Fitting a nanobody to a DUF5130 domain-containing protein

The chemical problem at this site is that greasy and charged groups sit close together. The target, a DUF5130 domain-containing protein from Actinomycetota, presents a hydrophobic strand and a neighbouring helix, bordered by glutamates, lysine and arginine. A binder has to cover the nonpolar surface without stranding those charges. The structures and binding outcomes here are all predictions, with no affinity measurements behind them.

Target: MPSGDFFTTDEQNQIAKSIAAAEASSDLNFSLYVGELEEGRKDAIKLHKRLENSSATVLVCVDLQNHAIEIVTGSYASSTVDNQACRLAAVSMANAFAINDFVGGFNQAFSVLGAHAYRPKSMTDV

Starting nanobody: QVQLQESGGGLVQAGGSLRLSCAASGSSISGYVAGWYRQAPGKQREFVAISAGLLLNYAGSVKGRFTISRDNAKNTVYLQMNSLEPEDTAVYYCNVMRGLRDYWGQGTQVTVSA

Folding the sequences together gives this model.
């Protein structure tokens, strides 16, 4: 059973807003998976390949039962959201999770990742 | 081992709605990533939607019109399809996966007439 049942509807909405904010400020897609990663990073990579526009997608995977964090970036996304950005986001989540601040951890991670993924708002299209 | 059975397909006029269901049996799918895919004649199977807890991802062509959902108590995955277009005509496949475990339904035909 995935750990998704751990979060209330209000918590899920807060996390969804954090993801939307990161997408709104960038040309990347951001996604969060909370559940089992039986094969660790291999499972995260397999899931990432299934997503639409995976090259522009940053997938954050968290297995709360096994205490695992995996961040997978597509080839386009990795030019701005590099390994150092992913490590910073992962450390921020791990620190927040250690004090049971799961929503804060996700919000901080997407704030960090979004900050590395700059995209001007589409006002140049007007 | 998980067995999947889609239902809810059929013929509908453009602008109409359908709700696809995917009943799972054999074991609970609550720990699985659920998805919908489709295949039009002469084309490769393409991604439609995926859901796993907080993970929601849609193909650009269906975003805003289709909604994936699930009811773990009923062991069932759904695809609500609104504002259907003739280009949505395809066989729709349900998928669940967890790690190397990857299960597919037999598909249900959706036909959207102009």
């Amino acid at each position: 059973m995935p750990s998704g049942d751990f979060f209330t509807t209000d918590e899920q909405n807060q996390i969804a807003k954090s993801i939307a904010a990161a997408e709104a400020s960038s040309d990347l897609n951001f996604s969060l998976y909370v559940g089992e990663l039986e094969e660790g990073r291999k499972d995260a990579i397999k899931l990432h390949k299934r997503l639409e526009n995976s090259s522009a997608t940053v997938l954050v995977c968290v297995d709360l039962q096994n205490h695992a964090i995996e961040i997978v970036t597509g080839s386009y996304a990795s030019s701005t959201v590099d390994n150092q950005a992913c490590r910073l986001a992962a450390v921020s989540m791990a620190n927040a999770f250690a004090i049971n601040d799961f929503v804060g951890g996700f919000n901080q991670a997407f704030s960090v990742l979004g900050a590395h993924a700059y995209r001007p708002k589409s006002m140049t299209d007007v | 081992q998980v067995q999947l059975q889609e239902s809810g397909g059929g013929l509908v006029q453009a602008g109409g709605s359908l709700r696809l269901s995917c009943a799972a049996s054999g074991s609970s799918i609550s720990g699985y990533v659920a998805g919908w895919y489709r295949q039009a004649p002469g084309k490769q199977r393409e991604f439609v939607a995926i859901s796993a807890g907080l993970l929601l991802n849609y193909a650009g062509s269906v975003k805003g019109r289709f909604t994936i959902s699930r009811d773990n108590a009923k062991n069932t995955v759904y695809l609500q399809m609104n504002s259907l277009e003739p280009e949505d005509t395809a066989v729709y496949y349900c998928n669940v996966m967890r790690g190397l475990r990857d299960y597919w339904g037999q598909g249900t035909q959706v036909t959207v007439s102009a």

Numbering is sequential along each chain, rather than by an antibody scheme. Every edit is in the nanobody, and each design is compared with the parent, meaning the best design so far.

1. Ser30→Arg in CDR1 comes with Tyr58→Phe in CDR2. The serine grazes target Pro2, and the tyrosine grazes target Glu52. The pair is predicted to improve binding and becomes the parent. Arg30 forms a salt bridge with target Asp5, while Phe58 keeps the same faint contact. The new charge pair is a plausible reason, though neither edit is tested alone.

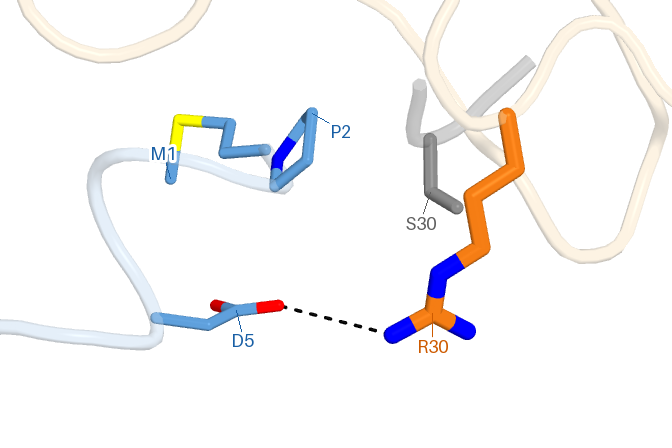
Ser30→Arg beside target Met1, Pro2 and Asp5, with the old side chain gray, the new one orange and target residues blue. In every panel, a dashed line is a polar contact in that particular model; only those that persist from model to model count as bonds in the text.

2. Next are Phe58→Trp and, in CDR3, Leu100→Phe. Phe58 only brushes target Glu52, whereas Leu100 lies against target Glu39 and hydrogen-bonds through its backbone to target Lys46. This is a much poorer predicted binder. No reliable pose emerges, so either larger ring could be responsible.

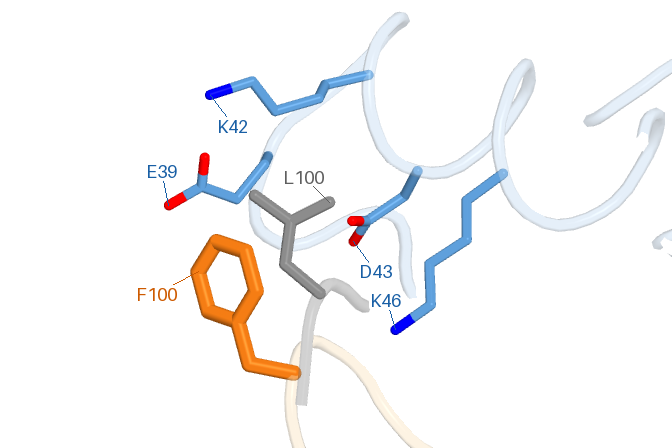
Leu100→Phe with target Glu39, Lys42, Asp43 and Lys46.

3. Gly53→His in CDR2 is paired with Met97→Phe in CDR3. The glycine skims the target's N-terminus, and the methionine rests on target Lys46, Leu47 and Arg50. Predicted binding is greatly impaired. His53 reaches target Val34 and Phe97 keeps the methionine's partners, but binder Leu100 loses its backbone bond to Lys46. The added bulk may nudge CDR3 out of position.

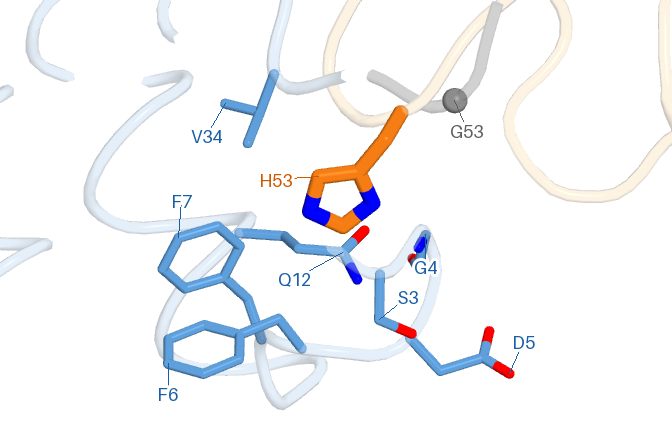
Gly53→His among target Ser3, Gly4, Asp5, Phe6, Phe7 and Val34.

4. Leu55→Ile and Asn57→Gly both fall in CDR2. The leucine contacts target Leu47 and Leu51; the asparagine contacts target Leu51 and Glu52 and hydrogen-bonds to the latter's backbone. The result is a far poorer predicted binder, with no dependable pose. Glycine cannot supply that side-chain bond, and isoleucine's earlier branch may fit the leucine patch badly.

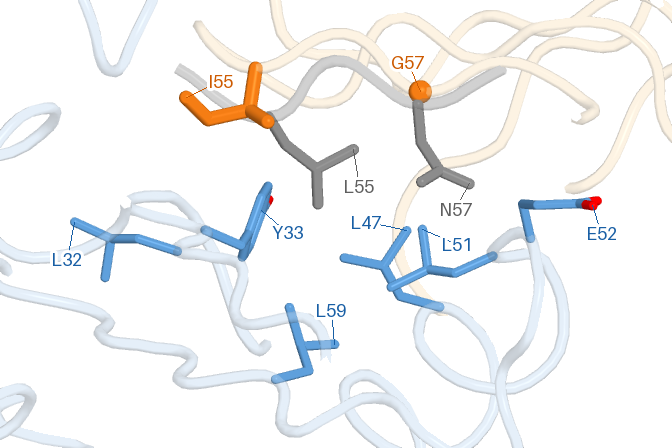
Leu55→Ile and Asn57→Gly laid onto the parent's pose, near target Leu32, Tyr33, Leu47, Leu51 and Glu52.

5. This design combines Val33→Tyr in CDR1 with Gly99→Asp in CDR3. The valine nestles against target Tyr33 and Leu47, and the glycine lightly touches target Asp43 and Lys46. Together they are predicted to impair binding severely, and the placement becomes uncertain. A large ring may overfill the valine's space, or the new carboxylate may be repelled by Asp43.

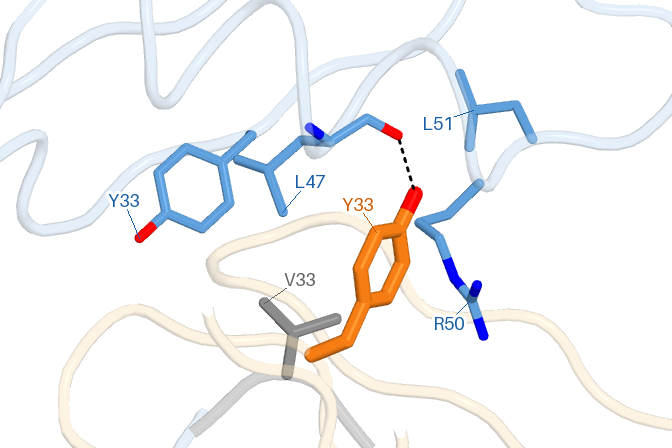
Val33→Tyr with target Tyr33, Leu47, Arg50 and Leu51.

6. Leu100→Phe now appears alone, replacing the residue that meets target Glu39 and bonds to target Lys46. It is a poorer predicted binder. Phe100 merely grazes Lys46, having lost both interactions, so leucine seems the better fit. The drop is smaller than in design 2, which suggests that Trp58 adds damage there.

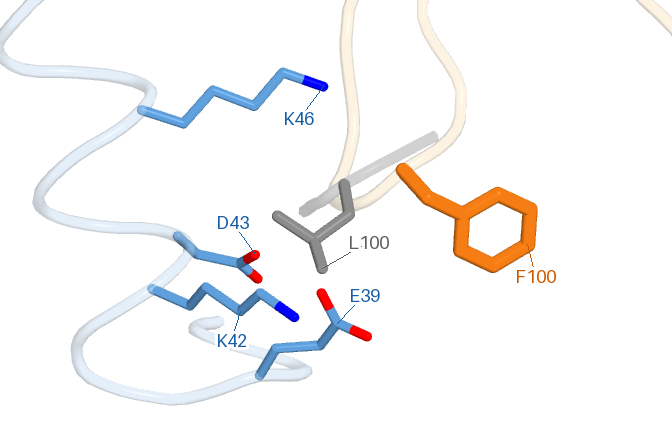
Leu100→Phe near target Glu39, Lys42, Asp43 and Lys46.

7. Ile50→Glu in CDR2 accompanies Gly99→Val. The isoleucine sits loosely by target Leu47, Arg50 and Leu51, and the glycine by target Asp43 and Lys46. These edits are predicted to impair binding heavily, leaving no trustworthy pose. Despite the nearby arginine, a charge between leucines could be costly, and valine may crowd the CDR3 turn.

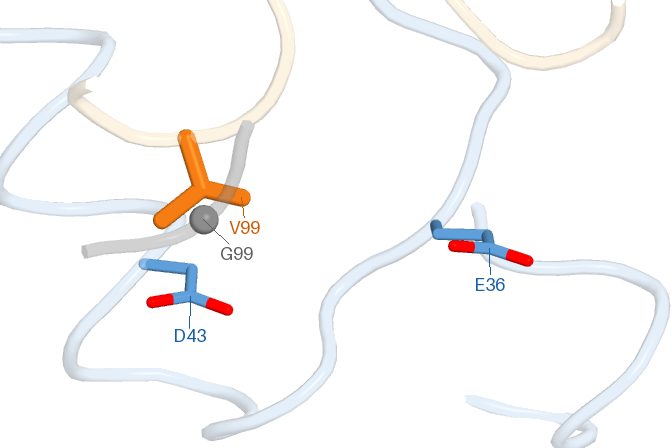
Gly99→Val with target Glu36 and Asp43.

8. Asn57→Glu alone changes the residue that touches target Leu51 and Glu52 and bonds to the Glu52 backbone. The design is a much poorer predicted binder and cannot be placed reliably. Glutamate lacks the amide's hydrogen-bond donor and brings negative charge toward another glutamate. Loss of that donor would also fit design 4.

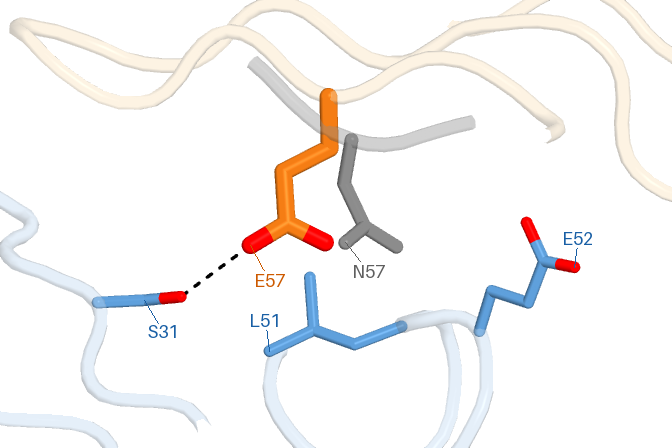
Asn57→Glu beside target Ser31, Leu51 and Glu52.

9. Ile50→Asp is joined by Ala52→Ile, also in CDR2. Binder Ile50 brushes target Leu47, Arg50 and Leu51, while the alanine's methyl meets target Tyr33. Binding is predicted to be badly impaired, with no settled pose. An acid again faces the leucines, but crowding of the tyrosine is just as plausible.

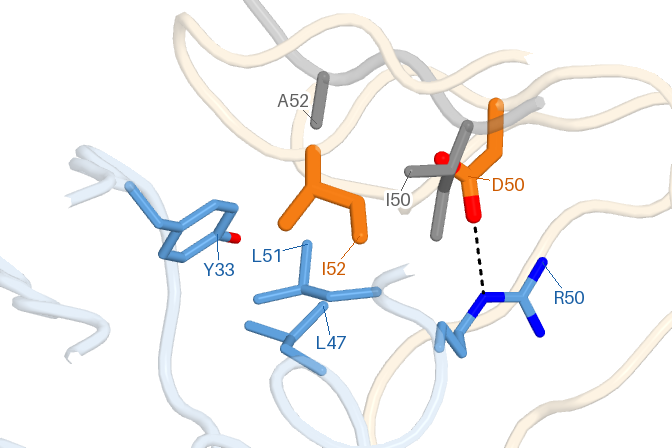
Ala52→Ile and Ile50→Asp with target Tyr33, Leu47, Arg50 and Leu51.

10. Leu100→Glu and Asp102→Asn move a negative charge along CDR3. The leucine contacts target Glu39 and Lys46, and the aspartate forms salt bridges with target Lys46 and Arg50. This makes a far poorer predicted binder whose position is unresolved. The likely trouble is that the charge leaves two basic partners and arrives beside an acid.

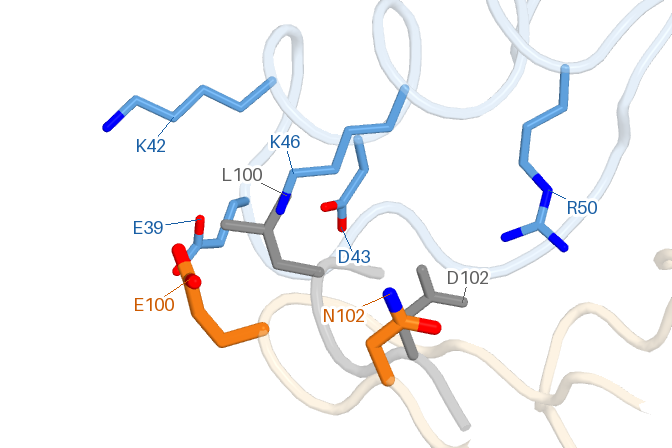
Leu100→Glu and Asp102→Asn with target Glu39, Lys42, Asp43, Lys46 and Arg50.

11. Gly53→Ile and Met97→Tyr replace the glycine near the target's N-terminus and the methionine on target Lys46, Leu47 and Arg50. They are predicted to impair binding sharply. Ile53 contacts target Phe6, Phe7 and Val34, Tyr97 bonds to the target Leu47 backbone, and binder Leu54 gains target Leu32. Yet the Leu100 backbone bond to Lys46 disappears, as in design 3, so the new contacts may come at the cost of CDR3's seating.

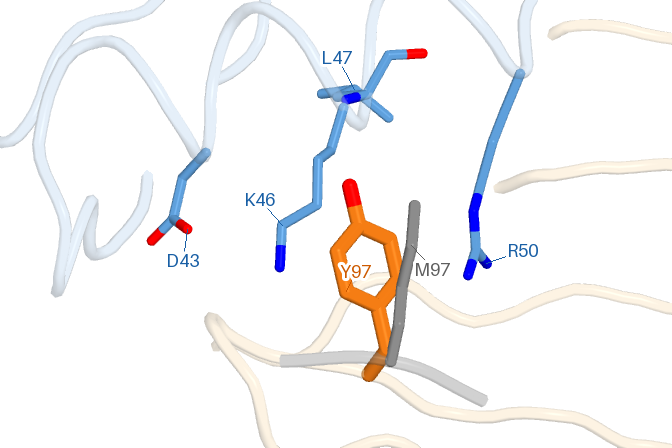
Met97→Tyr with target Asp43, Lys46, Leu47 and Arg50.

12. Gly99→Asn is a single edit to a residue that hardly touches target Asp43 and Lys46. It yields a much poorer predicted binder, without a credible pose. Since the designs carrying aspartate or valine here fare similarly, the turn probably needs glycine's small size or backbone freedom.

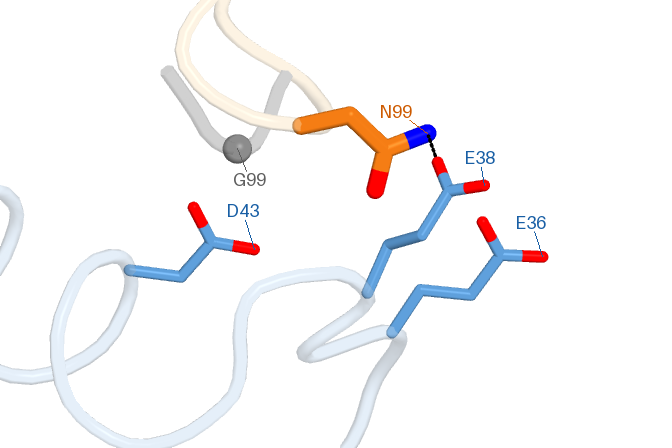
Gly99→Asn near target Glu36, Glu38 and Asp43.

13. Ala52→Gly comes with Arg98→Gln in CDR3. The alanine leans on target Tyr33, and the arginine forms salt bridges with target Glu36 and Glu38. This is a better predicted binder and becomes the parent. Both new residues make only light contact, and binder Arg101 also loses its bridge to Glu38. However, binder Gly31 gains backbone hydrogen bonds to target Tyr33 and Glu36, and binder Tyr32 settles against Glu36. The smaller residues may let CDR1 approach more closely, though their contributions cannot be separated.

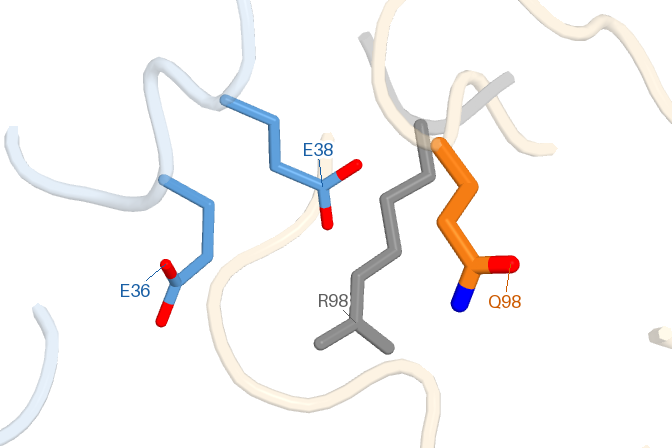
Arg98→Gln with target Glu36 and Glu38.

14. Val33→Leu is combined with Leu54→Asn in CDR2. The valine touches target Tyr33 and Leu47; the leucine fills a pocket formed by target Gly4, Phe7, Gln12, Ile15, Leu32 and Val34. The combination is predicted to impair binding greatly, and no firm pose remains. An amide is probably ill suited to that largely nonpolar pocket, and Leu33 may be too long.

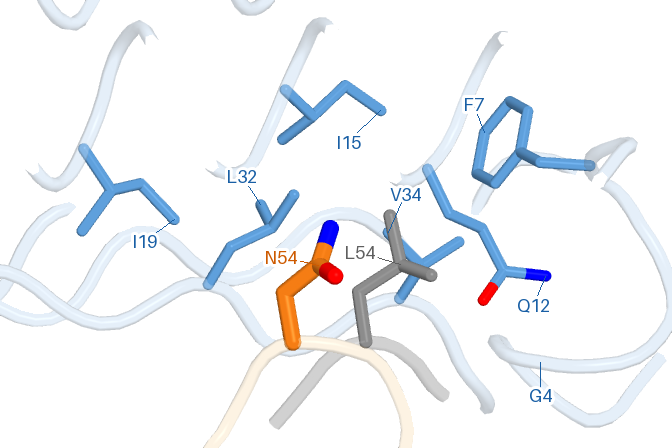
Leu54→Asn among target Gly4, Phe7, Gln12, Ile15, Leu32 and Val34.

15. Leu54→Phe changes the same pocket residue, while Gly99→Val changes the turn beside target Glu38, Asp43 and Lys46. The design is a far poorer predicted binder with an uncertain placement. Losing Gly99 could account for that by itself, so this says little about whether the pocket accepts a ring.

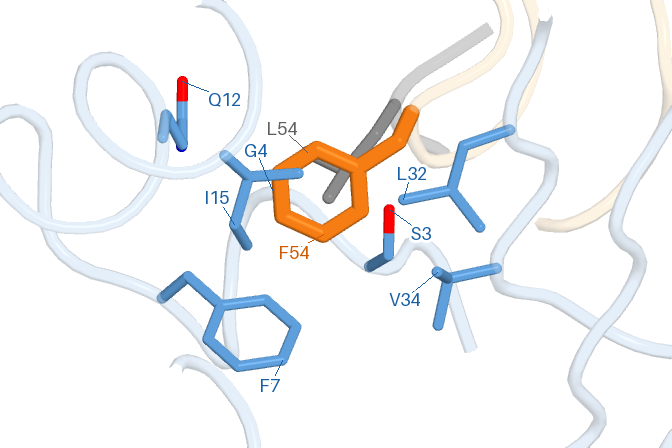
Leu54→Phe among target Phe7, Gln12, Ile15, Leu32 and Val34.

16. Val33→Ile and Gly52→Val enlarge two residues facing target Tyr33; the original valine also meets target Leu47. They are predicted to impair binding markedly, and the complex has no reliable pose. Every enlargement at either position has fared badly, hinting at tight space around the tyrosine, but each came with a second edit.

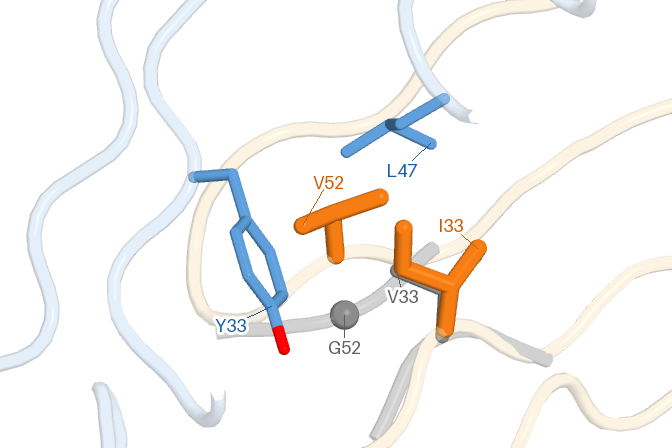
Val33→Ile and Gly52→Val laid onto the parent's pose, beside target Tyr33 and Leu47.

17. Gly53→Leu alone adds a side chain where the glycine skims target Gly4, Tyr33 and Val34. It is a poorer predicted binder. Leu53 contacts target Ser3 and Val34 and forms a backbone bond with Val34. In exchange, binder Gly31 loses its bond to target Glu36, and binder Leu54 and Leu55 lose target Gly4 and Leu51, respectively. Bulk here seems to disturb other contacts, consistent with the histidine and isoleucine designs.

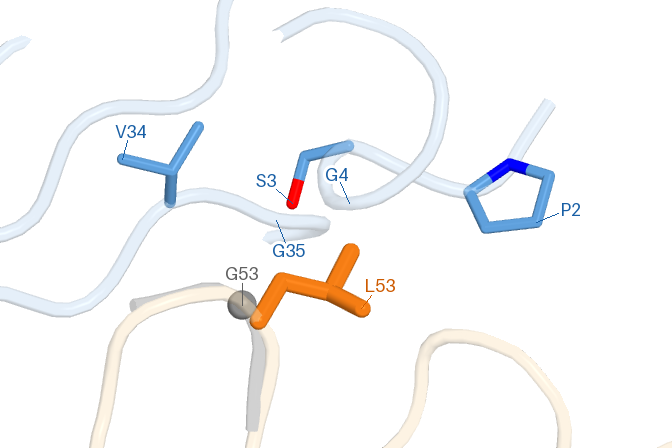
Gly53→Leu with target Pro2, Ser3, Gly4, Val34 and Gly35.

18. Gly31→Arg replaces the CDR1 residue whose backbone bonds to target Tyr33 and Glu36. The edit is predicted to improve binding and is kept. Arg31 only brushes Glu36, and binder Tyr32 and Tyr37 lose interactions too. Meanwhile binder Ile50 meets target Leu51, binder Asn57 bonds to target Ser31, and binder Gln98 bonds to Glu36. Positive charge may suit this acidic loop, but the contacts do not clearly explain the gain.

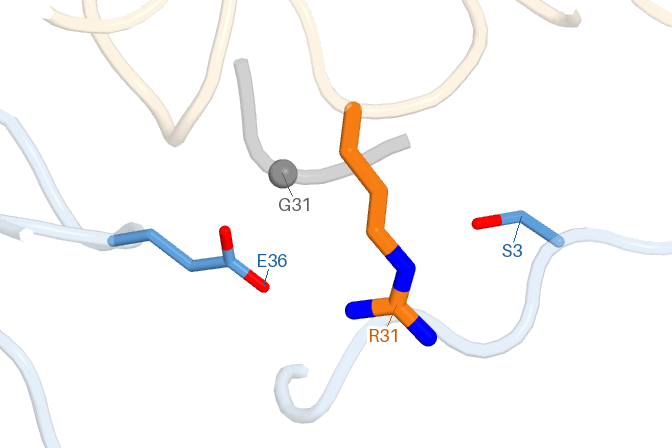
Gly31→Arg beside target Ser3 and Glu36.

Design 18 is the best overall, and a much better predicted binder than the start, with a confidently modelled interface. It carries Ser30→Arg, Gly31→Arg, Ala52→Gly, Tyr58→Phe and Arg98→Gln.

Its sequence: QVQLQESGGGLVQAGGSLRLSCAASGSSIRRYVAGWYRQAPGKQREFVAISGGLLLNFAGSVKGRFTISRDNAKNTVYLQMNSLEPEDTAVYYCNVMQGLRDYWGQGTQVTVSA

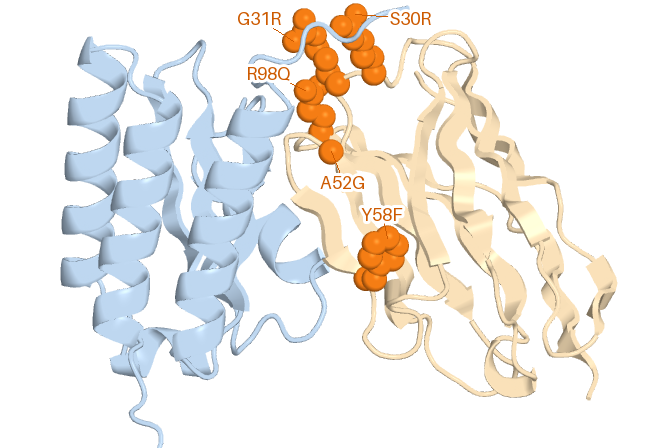
The whole final complex, with the target pale blue, the binder pale orange and side chains that differ from the start as orange spheres.

Against this target, the predictions favor a CDR2 that pairs with the strand, through backbone bonds from binder Gly53 and Leu55 to target Val34 and Leu32. Aliphatic side chains cover the nonpolar surface: binder Leu54 by target Phe7 and Val34, and binder Val33, Ile50 and Leu55 over target Tyr33, Leu47 and Leu51. Binder position 57 does best with asparagine's neutral amide.

Along the charged border, the favored arrangement has binder Met97 against target Lys46 and Arg50, with binder Asp102 pairing with both and binder Asn95 bonding to Arg50. Binder Leu100, Arg101 and Gln98 meet target Glu39, Glu38 and Glu36, respectively. Arginines at binder positions 30 and 31 are retained, although neither shows a salt bridge in the final model.

The predictions also favor glycine at binder positions 53 and 99, and probably 52. The clearest things to avoid, each shown by a single edit, are Gly99→Asn, Gly53→Leu, Asn57→Glu and Leu100→Phe. Paired edits caution more tentatively against acids at binder position 50, rings at 97 and extra bulk near target Tyr33.